The target is a DUF2294 domain-containing protein from an unclassified Castellaniella.

Target sequence: MAQEKCKTLGELKQALTRDYNAINSRLFATGVVTLKIDIVDEKIFMLAVHKRVVPLQIVSEQSALVADIADYYLVRLFKSQFKEILTKNYQFEVSSIFKDYDRDDELSSTLVLLKKEVQTYLH

Starting nanobody, numbered sequentially along the chain: QVQLVESGGGLVQAGGSLRLSCAASGFTFDDLVMGWYRQAPGKEREFVAAIHVSDGKTYYADSVKGRFTISRDNAKNTVYLQMNSLKPEDTAVYYCAVLTPEEGETVKLYFYWGQGTQVTVSS

Here is the predicted structure of the unmutated complex.
């Protein structure tokens, strides 16, 4: 992937949406219905509506507990891959990524914390 | 090649303790989920416990919670299952298991299995 050269928060949100959707599709094999991104200071809030399907090699033969183990594992993979993109393609200094999924409402939340205000990384 | 080596099984009186160990080698992905399943004669293989090697998050079947403890030694790629307050119903072959991703157009999660170690709890 080429370096991201975002000049505005709007351009950044569009680039982040593409990267989020690509990772999400690869790991969870589902499309995102909506994705909203809000940026405040050093924080990037991402709220997505999508179904989550755990890769099925283990789910049809395993307990709900094992499905939870696999889901947690995929969340860890998402964080790792997204952090790599943010670091290498956006030159962001990432402090933390938090991610959670509400299965009943089919909502995924992602919070990225940077070391500096997000606007300082634009150009 | 991928290898899983279990040890620590044996015969013990009810109320006693055993410690199982499983060393993993040959895996190319560093962030493993390692754990234990067991299979008693005439029964299906059932989940016992698991740990995410990277962050130490643990999971236990209800039947063993409070009696068994899973732990890790990341320097040796080894996990341990400390089994206390053993009951005759814990008698089974205990299998070490690894859950790891395999790459493709989408990520798939696969189990790898050890050869098993016998645990027998006499009444």
């Amino acid at each position: 992937m080429a370096q991201e050269k975002c000049k505005t928060l709007g351009e950044l949100k569009q680039a982040l949406t593409r990267d989020y959707n690509a990772i999400n599709s690869r790991l969870f094999a589902t499309g995102v219905v909506t994705l909203k991104i809000d940026i405040v200071d050093e924080k990037i809030f991402m709220l997505a509506v999508h179904k989550r399907v755990v890769p099925l090699q283990i789910v049809s033969e395993q307990s709900a507990l094992v499905a939870d183990i696999a889901d947690y594992y995929l969340v860890r993979l998402f964080k790792s891959q997204f952090k790599e993109i943010l670091t290498k393609n956006y030159q962001f200094e990432v402090s933390s990524i938090f991610k959670d999924y509400d299965r009943d409402d089919e909502l995924s939340s992602t919070l990225v914390l940077l070391k500096k205000e997000v606007q300082t990384y634009l150009h | 090649q991928v290898q899983l080596v279990e040890s620590g099984g044996g015969l013990v009186q009810a109320g006693g303790s055993l410690r199982l160990s499983c060393a993993a080698s040959g895996f190319t992905f560093d962030d493993l989920v390692m754990g234990w399943y067991r299979q008693a004669p005439g029964k299906e293989r059932e989940f016992v416990a698991a740990i995410h090697v990277s962050d130490g998050k643990t999971y236990y079947a209800d039947s063993v919670k409070g009696r068994f403890t899973i732990s890790r030694d990341n320097a040796k790629n080894t996990v341990y299952l400390q089994m206390n307050s053993l009951k005759p119903e814990d008698t089974a072959v205990y299998y070490c298991a690894v859950l790891t991703p395999e790459e493709g157009e989408t990520v798939k999660l696969y189990f790898y299995w050890g050869q098993g170690t016998q645990v027998t709890v006499s009444s």

All structures and binding outcomes here are computed predictions, not measurements.

The binder's Gly104, in CDR3, grazes target Arg26. Is the G104F candidate predicted to be a poorer binder than the starting design?

Result: Yes, a much poorer one. No reliable binding pose emerges. The loop may need glycine's flexibility, or may lack room for a ring.

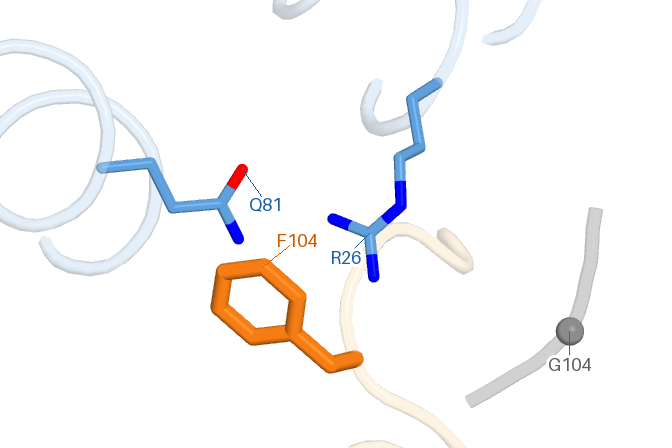
G104F overlaid on the earlier pose near target Arg26 and Gln81, with the old side chain gray, the new one orange and target residues blue. In every panel, a dashed line is a polar contact in that particular model; the text counts only contacts that most of the models share.

His52, in the binder's CDR2, rests against target Tyr72 and Tyr73. Is predicted binding lost with H52F?

Result: No, it is gained, and this candidate becomes the template for further mutations. Phe52 keeps both tyrosines and also reaches target Ile69 and Arg76. A larger, less polar ring probably suits this largely hydrophobic helix face.

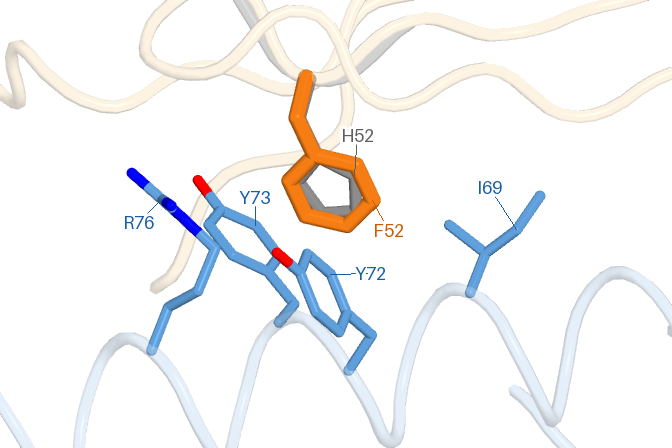
H52F with target Ile69, Tyr72, Tyr73 and Arg76.

In CDR1, the binder's Asp31 forms a salt bridge with target Arg76 and a backbone hydrogen bond to target Tyr73. In what direction, if any, would D31I move predicted binding?

Result: Sharply downward, leaving no dependable pose. Isoleucine cannot pair with arginine's charge, and its branched shape may fit poorly here.

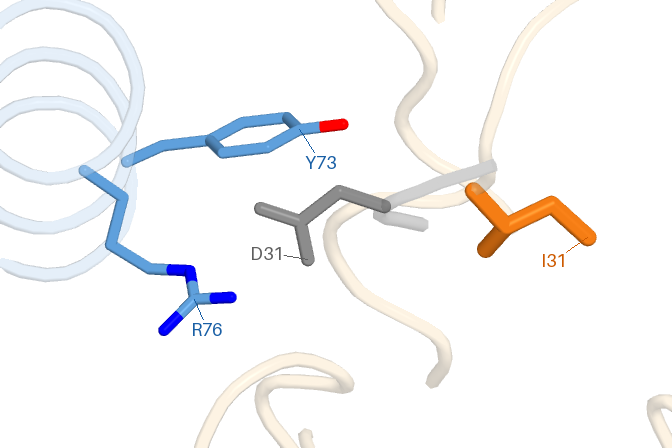
D31I overlaid on the earlier pose, with target Tyr73 and Arg76.

In the binder's CDR2, Lys57 lies against target Tyr72, and Tyr59 against target Leu65 and Ile69. Phe111, in CDR3, brushes target Val66. Is a candidate with K57F, Y59N and F111W expected to bind more poorly than the template?

Result: Yes, far more poorly. Phe57 keeps Tyr72 and Trp111 packs against Val66, but Asn59 has no stable contact, and the binder's Asp31 loses its salt bridge. Removing the ring at 59 may contribute, though this candidate cannot separate the causes.

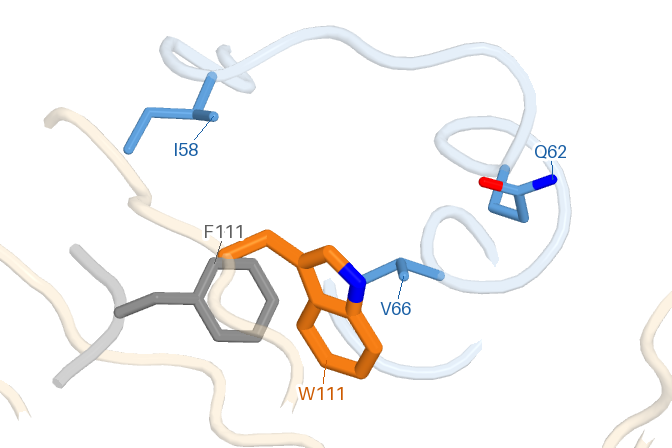
F111W with target Ile58, Gln62 and Val66.

The binder's Leu99, in CDR3, packs against target Tyr73 and hydrogen-bonds to it through the backbone. Does L99I cost any predicted binding?

Result: Yes, binding declines. Ile99 still touches Tyr73, but the hydrogen bond is gone. Branching next to the main chain may nudge the backbone out of position.

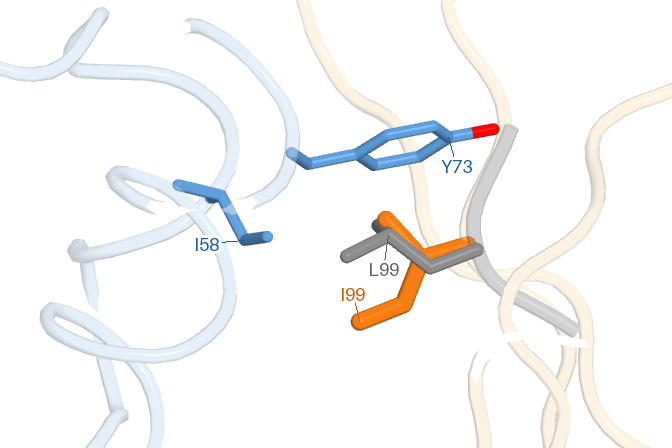
L99I with target Ile58 and Tyr73.

The binder's Leu32, in CDR1, skims target Tyr73. Its Phe52 contacts target Ile69, Tyr72, Tyr73 and Arg76, and its Pro101, in CDR3, meets target Tyr73 and Leu77. Which way, if any, would L32Y, F52H and P101A move predicted binding?

Result: Downward. Tyr32 remains peripheral, His52 hydrogen-bonds to Tyr73 but gives up Ile69 and Arg76, and Ala101 no longer reaches Leu77. Thinner hydrophobic packing is a plausible cause.

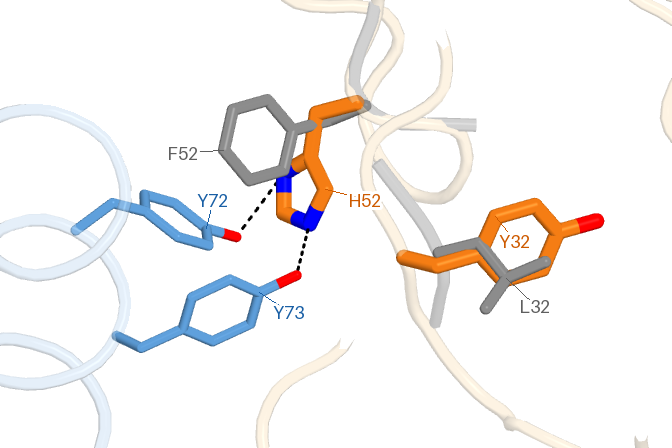
F52H and L32Y near target Tyr72 and Tyr73, with the old binder laid onto the new pose.

The binder's Asp31 engages target Arg76 and Tyr73, its Lys57 touches target Tyr72, and its CDR3 residue Thr100 grazes Tyr73. Do D31L, K57M and T100V make a poorer predicted binder?

Result: Yes, much poorer, with no trustworthy pose. Losing the aspartate again is a likely factor, but all three mutations remove polar groups and any could contribute.

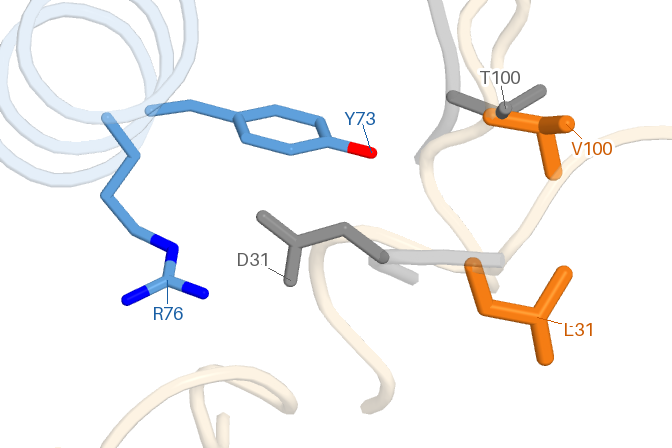
D31L and T100V overlaid on the earlier pose, with target Tyr73 and Arg76.

The binder's Phe52 sits against target Ile69, Tyr72, Tyr73 and Arg76, nearby Ser54 just reaches Arg76, and Pro101 meets target Tyr73 and Leu77. Is predicted binding lost with F52P, S54D and P101M?

Result: Yes, it falls steeply, and the pose shifts. Pro52 merely brushes Arg76, and Met101 keeps only Leu77. Asp54 forms a salt bridge with Arg76, while the binder's Asp31 loses its own. The new charge pair seems unable to compensate for the lost packing.

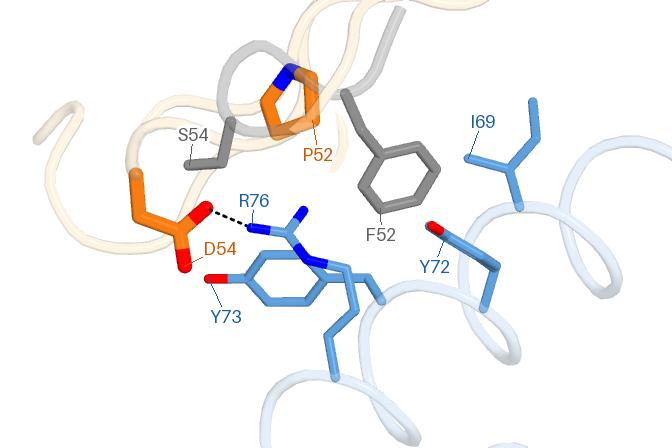
F52P and S54D with target Ile69, Tyr72, Tyr73 and Arg76.

The binder's Ser54 lightly touches target Arg76. In CDR3, Glu105 grazes target Arg26 and Tyr110 has no consistent contact. In what direction, if any, would S54G, E105P and Y110V move predicted binding?

Result: Upward, and all three mutations join H52F in the template. Gly54 and Pro105 stay peripheral, while Val110 packs against target Gln57. That contact may help, as may changes in loop flexibility, but no single mutation can take the credit.

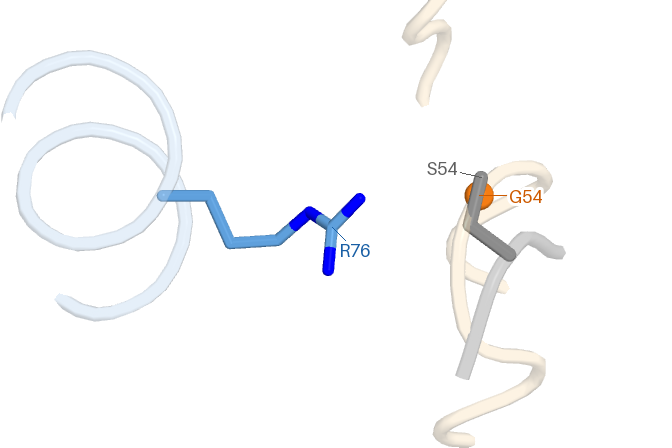
S54G beside target Arg76.

Val33, in the binder's CDR1, packs against target Tyr73. Is the V33K candidate predicted to bind more poorly than the template?

Result: Yes, far more poorly, and no convincing pose is found. A long, charged side chain is probably hard to accommodate where a compact hydrophobic one meets the ring.

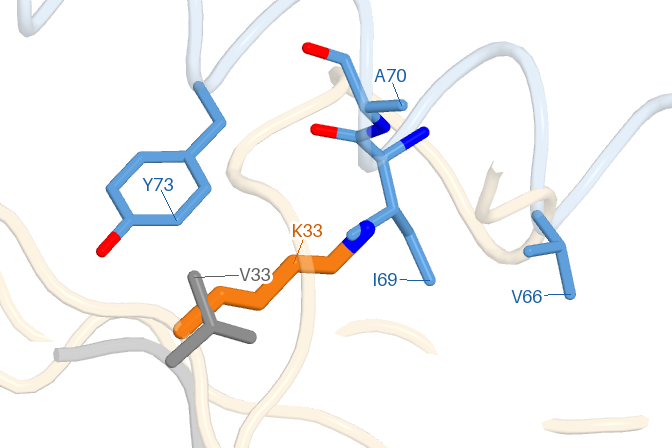
V33K overlaid on the earlier pose, with target Val66, Ile69, Ala70 and Tyr73.

The binder's Phe52 covers target Ile69, Tyr72, Tyr73 and Arg76, while its Val110 and Phe111 touch target Gln57 and Val59, respectively. Is predicted binding lost with F52H, V110Y and F111L?

Result: Yes, heavily. His52 keeps only the tyrosines, Tyr110 still meets Gln57, and Leu111 only skims target Gln57 and Ile58. The binder's Phe29 also loses its packing. Histidine has already proved less favorable at 52 in the predictions, and the smaller side chain at 111 may add to the cost.

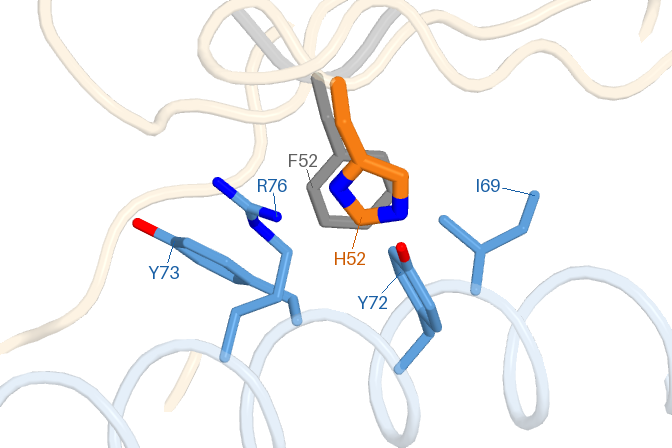
F52H with target Ile69, Tyr72, Tyr73 and Arg76.

The binder's Asp31 and CDR2 residue Asp55 both form salt bridges with target Arg76, and hydrogen-bond to target Tyr73 and Tyr72, respectively. Its Tyr59 lies on target Leu65 and Ile69. Where would D31F, D55Q and Y59W take predicted binding?

Result: Downward. Both hydrogen bonds survive, Phe31 spreads over target Tyr73, Arg76, Leu77 and Ser80, and Trp59 adds Tyr72. However, both salt bridges vanish and the binder's Phe29 loses its packing. The added aromatic contact may hold the pose together without replacing what is lost.

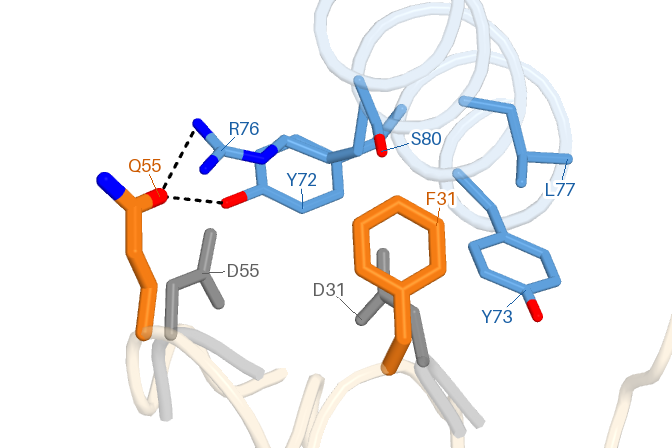
D31F and D55Q with target Tyr72, Tyr73, Arg76, Leu77 and Ser80.

The binder's Tyr59 rests on target Leu65 and Ile69. Does Y59N alone give a poorer predicted binder?

Result: Yes, a much poorer one. Asn59 still touches both residues, so the contacts do not explain the drop. A small polar amide may simply cover them less well than a ring. This mutation could also account for much of the earlier loss alongside K57F and F111W.

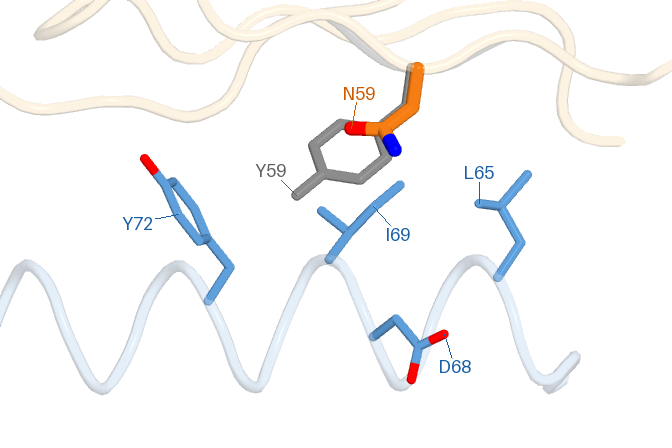
Y59N with target Leu65, Asp68, Ile69 and Tyr72.

Phe29, in the binder's CDR1, packs against target Tyr73 and Leu77. Is predicted binding lost with F29A?

Result: Yes, it declines. Ala29 makes no lasting contact, and the backbone hydrogen bond from binder Leu99 to Tyr73 disappears. The ring probably both covers this patch and steadies neighboring interactions.

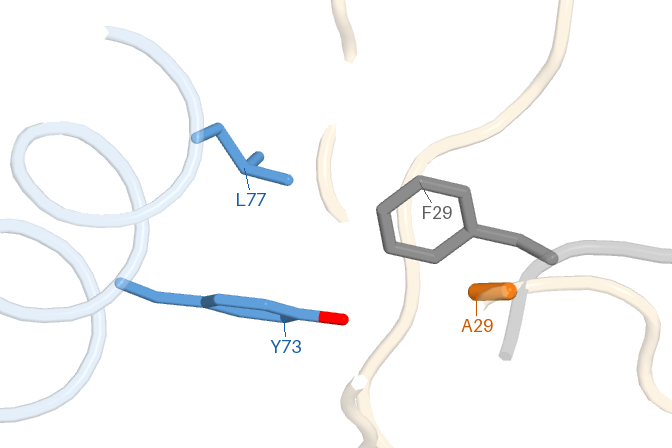
F29A with target Tyr73 and Leu77.

The binder's Asp31, Val33 and Thr100 all meet target Tyr73, the threonine only faintly, and Asp31 also pairs with target Arg76. In what direction, if any, would D31S, V33T and T100I move predicted binding?

Result: Far downward, with no reliable pose. Serine removes the charge at 31 and threonine brings a hydroxyl into a hydrophobic contact. Either might be responsible, and T100I cannot be ruled out.

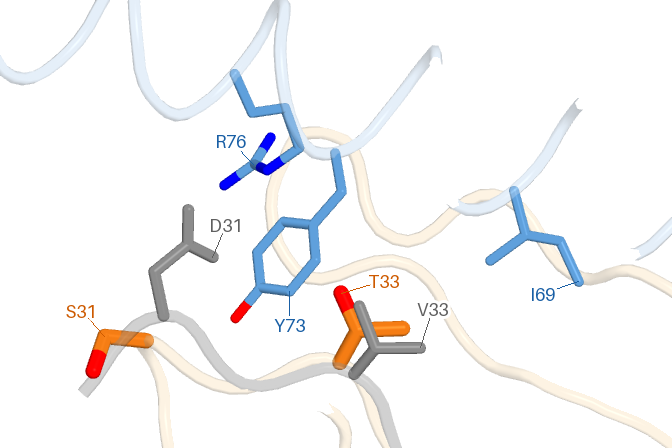
V33T and D31S overlaid on the earlier pose, with target Ile69, Tyr73 and Arg76.

The binder's Ala50, in CDR2, grazes target Ile69, its Phe52 contacts target Ile69, Tyr72, Tyr73 and Arg76, and its Pro105 brushes target Arg26. Is the candidate with A50S, F52K and P105Y expected to bind more poorly than the template?

Result: Yes, far more poorly, and it finds no credible pose. F52K is a natural suspect, since it trades a well-packed ring for a positive charge near Arg76, but its effect is not isolated.

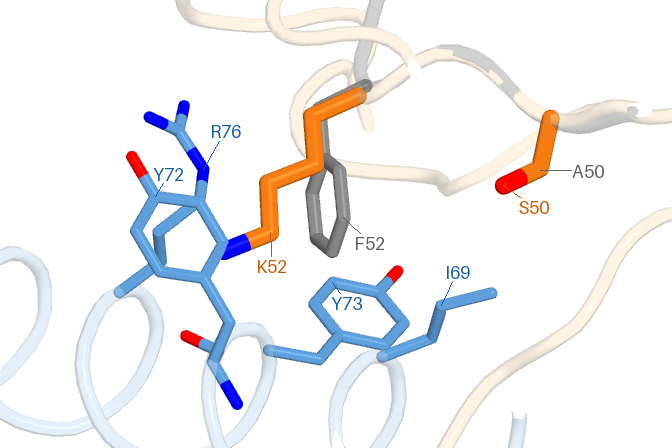
F52K and A50S overlaid on the earlier pose, with target Ile69, Tyr72, Tyr73 and Arg76.

The binder's Pro105 makes only glancing contact with target Arg26. Is predicted binding lost with P105V?

Result: No, it is roughly preserved, and the template keeps its proline. Val105 is just as peripheral, although binder Glu103 gains a salt bridge with Arg26 and binder Thr106 meets target Ala29. Proline's rigidity appears unnecessary here.

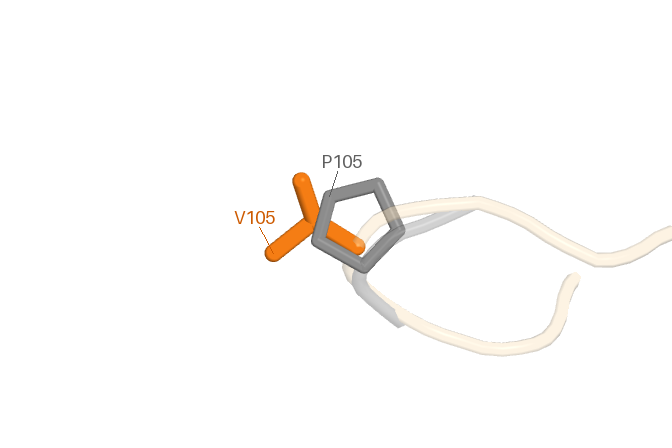
P105V, with no target residue close enough to be drawn.

In the binder's CDR3, Pro101 packs against target Tyr73 and Leu77, Pro105 grazes target Arg26, and Phe111 touches target Val59. Which way, if any, would P101I, P105A and F111R move predicted binding?

Result: Steeply downward, with a shifted pose. Ile101 adds target Leu74, Ala105 has no stable contact, and Arg111 forms a salt bridge with target Glu61. Meanwhile, the binder's Phe29 loses its packing and its Asp31 loses the hydrogen bond to Tyr73. The new contacts seem to come at the expense of CDR1's seating.

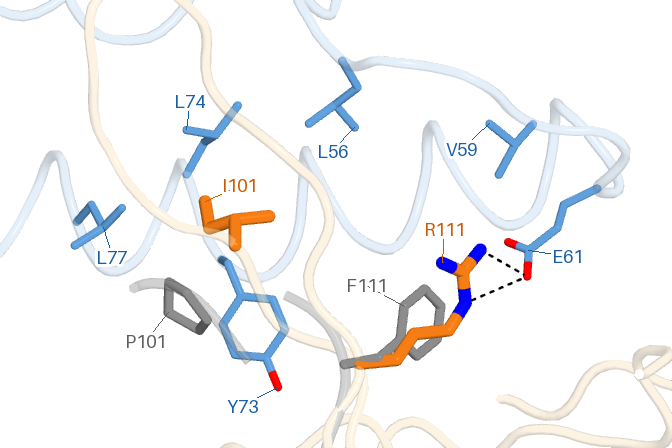
P101I and F111R with target Leu56, Val59, Glu61, Tyr73, Leu74 and Leu77, the old binder laid onto the new pose.

The best design carries H52F, S54G, E105P and Y110V. It is predicted to bind far better than the starting nanobody, with moderate confidence in the modelled interface.

Final sequence: QVQLVESGGGLVQAGGSLRLSCAASGFTFDDLVMGWYRQAPGKEREFVAAIFVGDGKTYYADSVKGRFTISRDNAKNTVYLQMNSLKPEDTAVYYCAVLTPEEGPTVKLVFYWGQGTQVTVSS

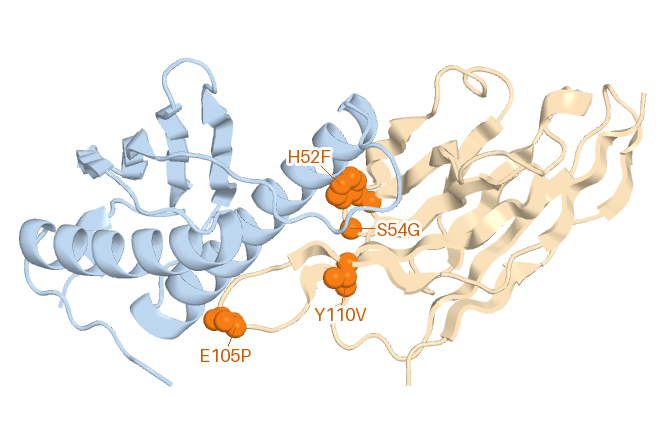
The whole final complex, with the target pale blue, the binder pale orange and side chains that differ from the start as orange spheres.

The predictions favor a binder that surrounds target Tyr73 with hydrophobic side chains: Phe29, Val33, Phe52, Leu99, Pro101 and Leu109. Single mutations support phenylalanine at 29 and 52, valine over lysine at 33, and leucine over isoleucine at 99. Along the same face, they favor an aromatic at binder position 59, covering target Leu65 and Ile69 alongside framework Phe47.

Target Arg76 appears to want acidic partners, supplied by binder Asp31 and Asp55, with firmer evidence for Asp31. In CDR3, Val107 forms a backbone hydrogen bond with target Arg26, and Leu109 does so with target Pro55 and Gln57, though neither binder position is tested by mutation. Position 105 accepts proline or valine.

The predictions discourage bulk at binder position 104, charged or small polar side chains on the hydrophobic face, and new contacts gained by giving up those around target Tyr73 and Arg76.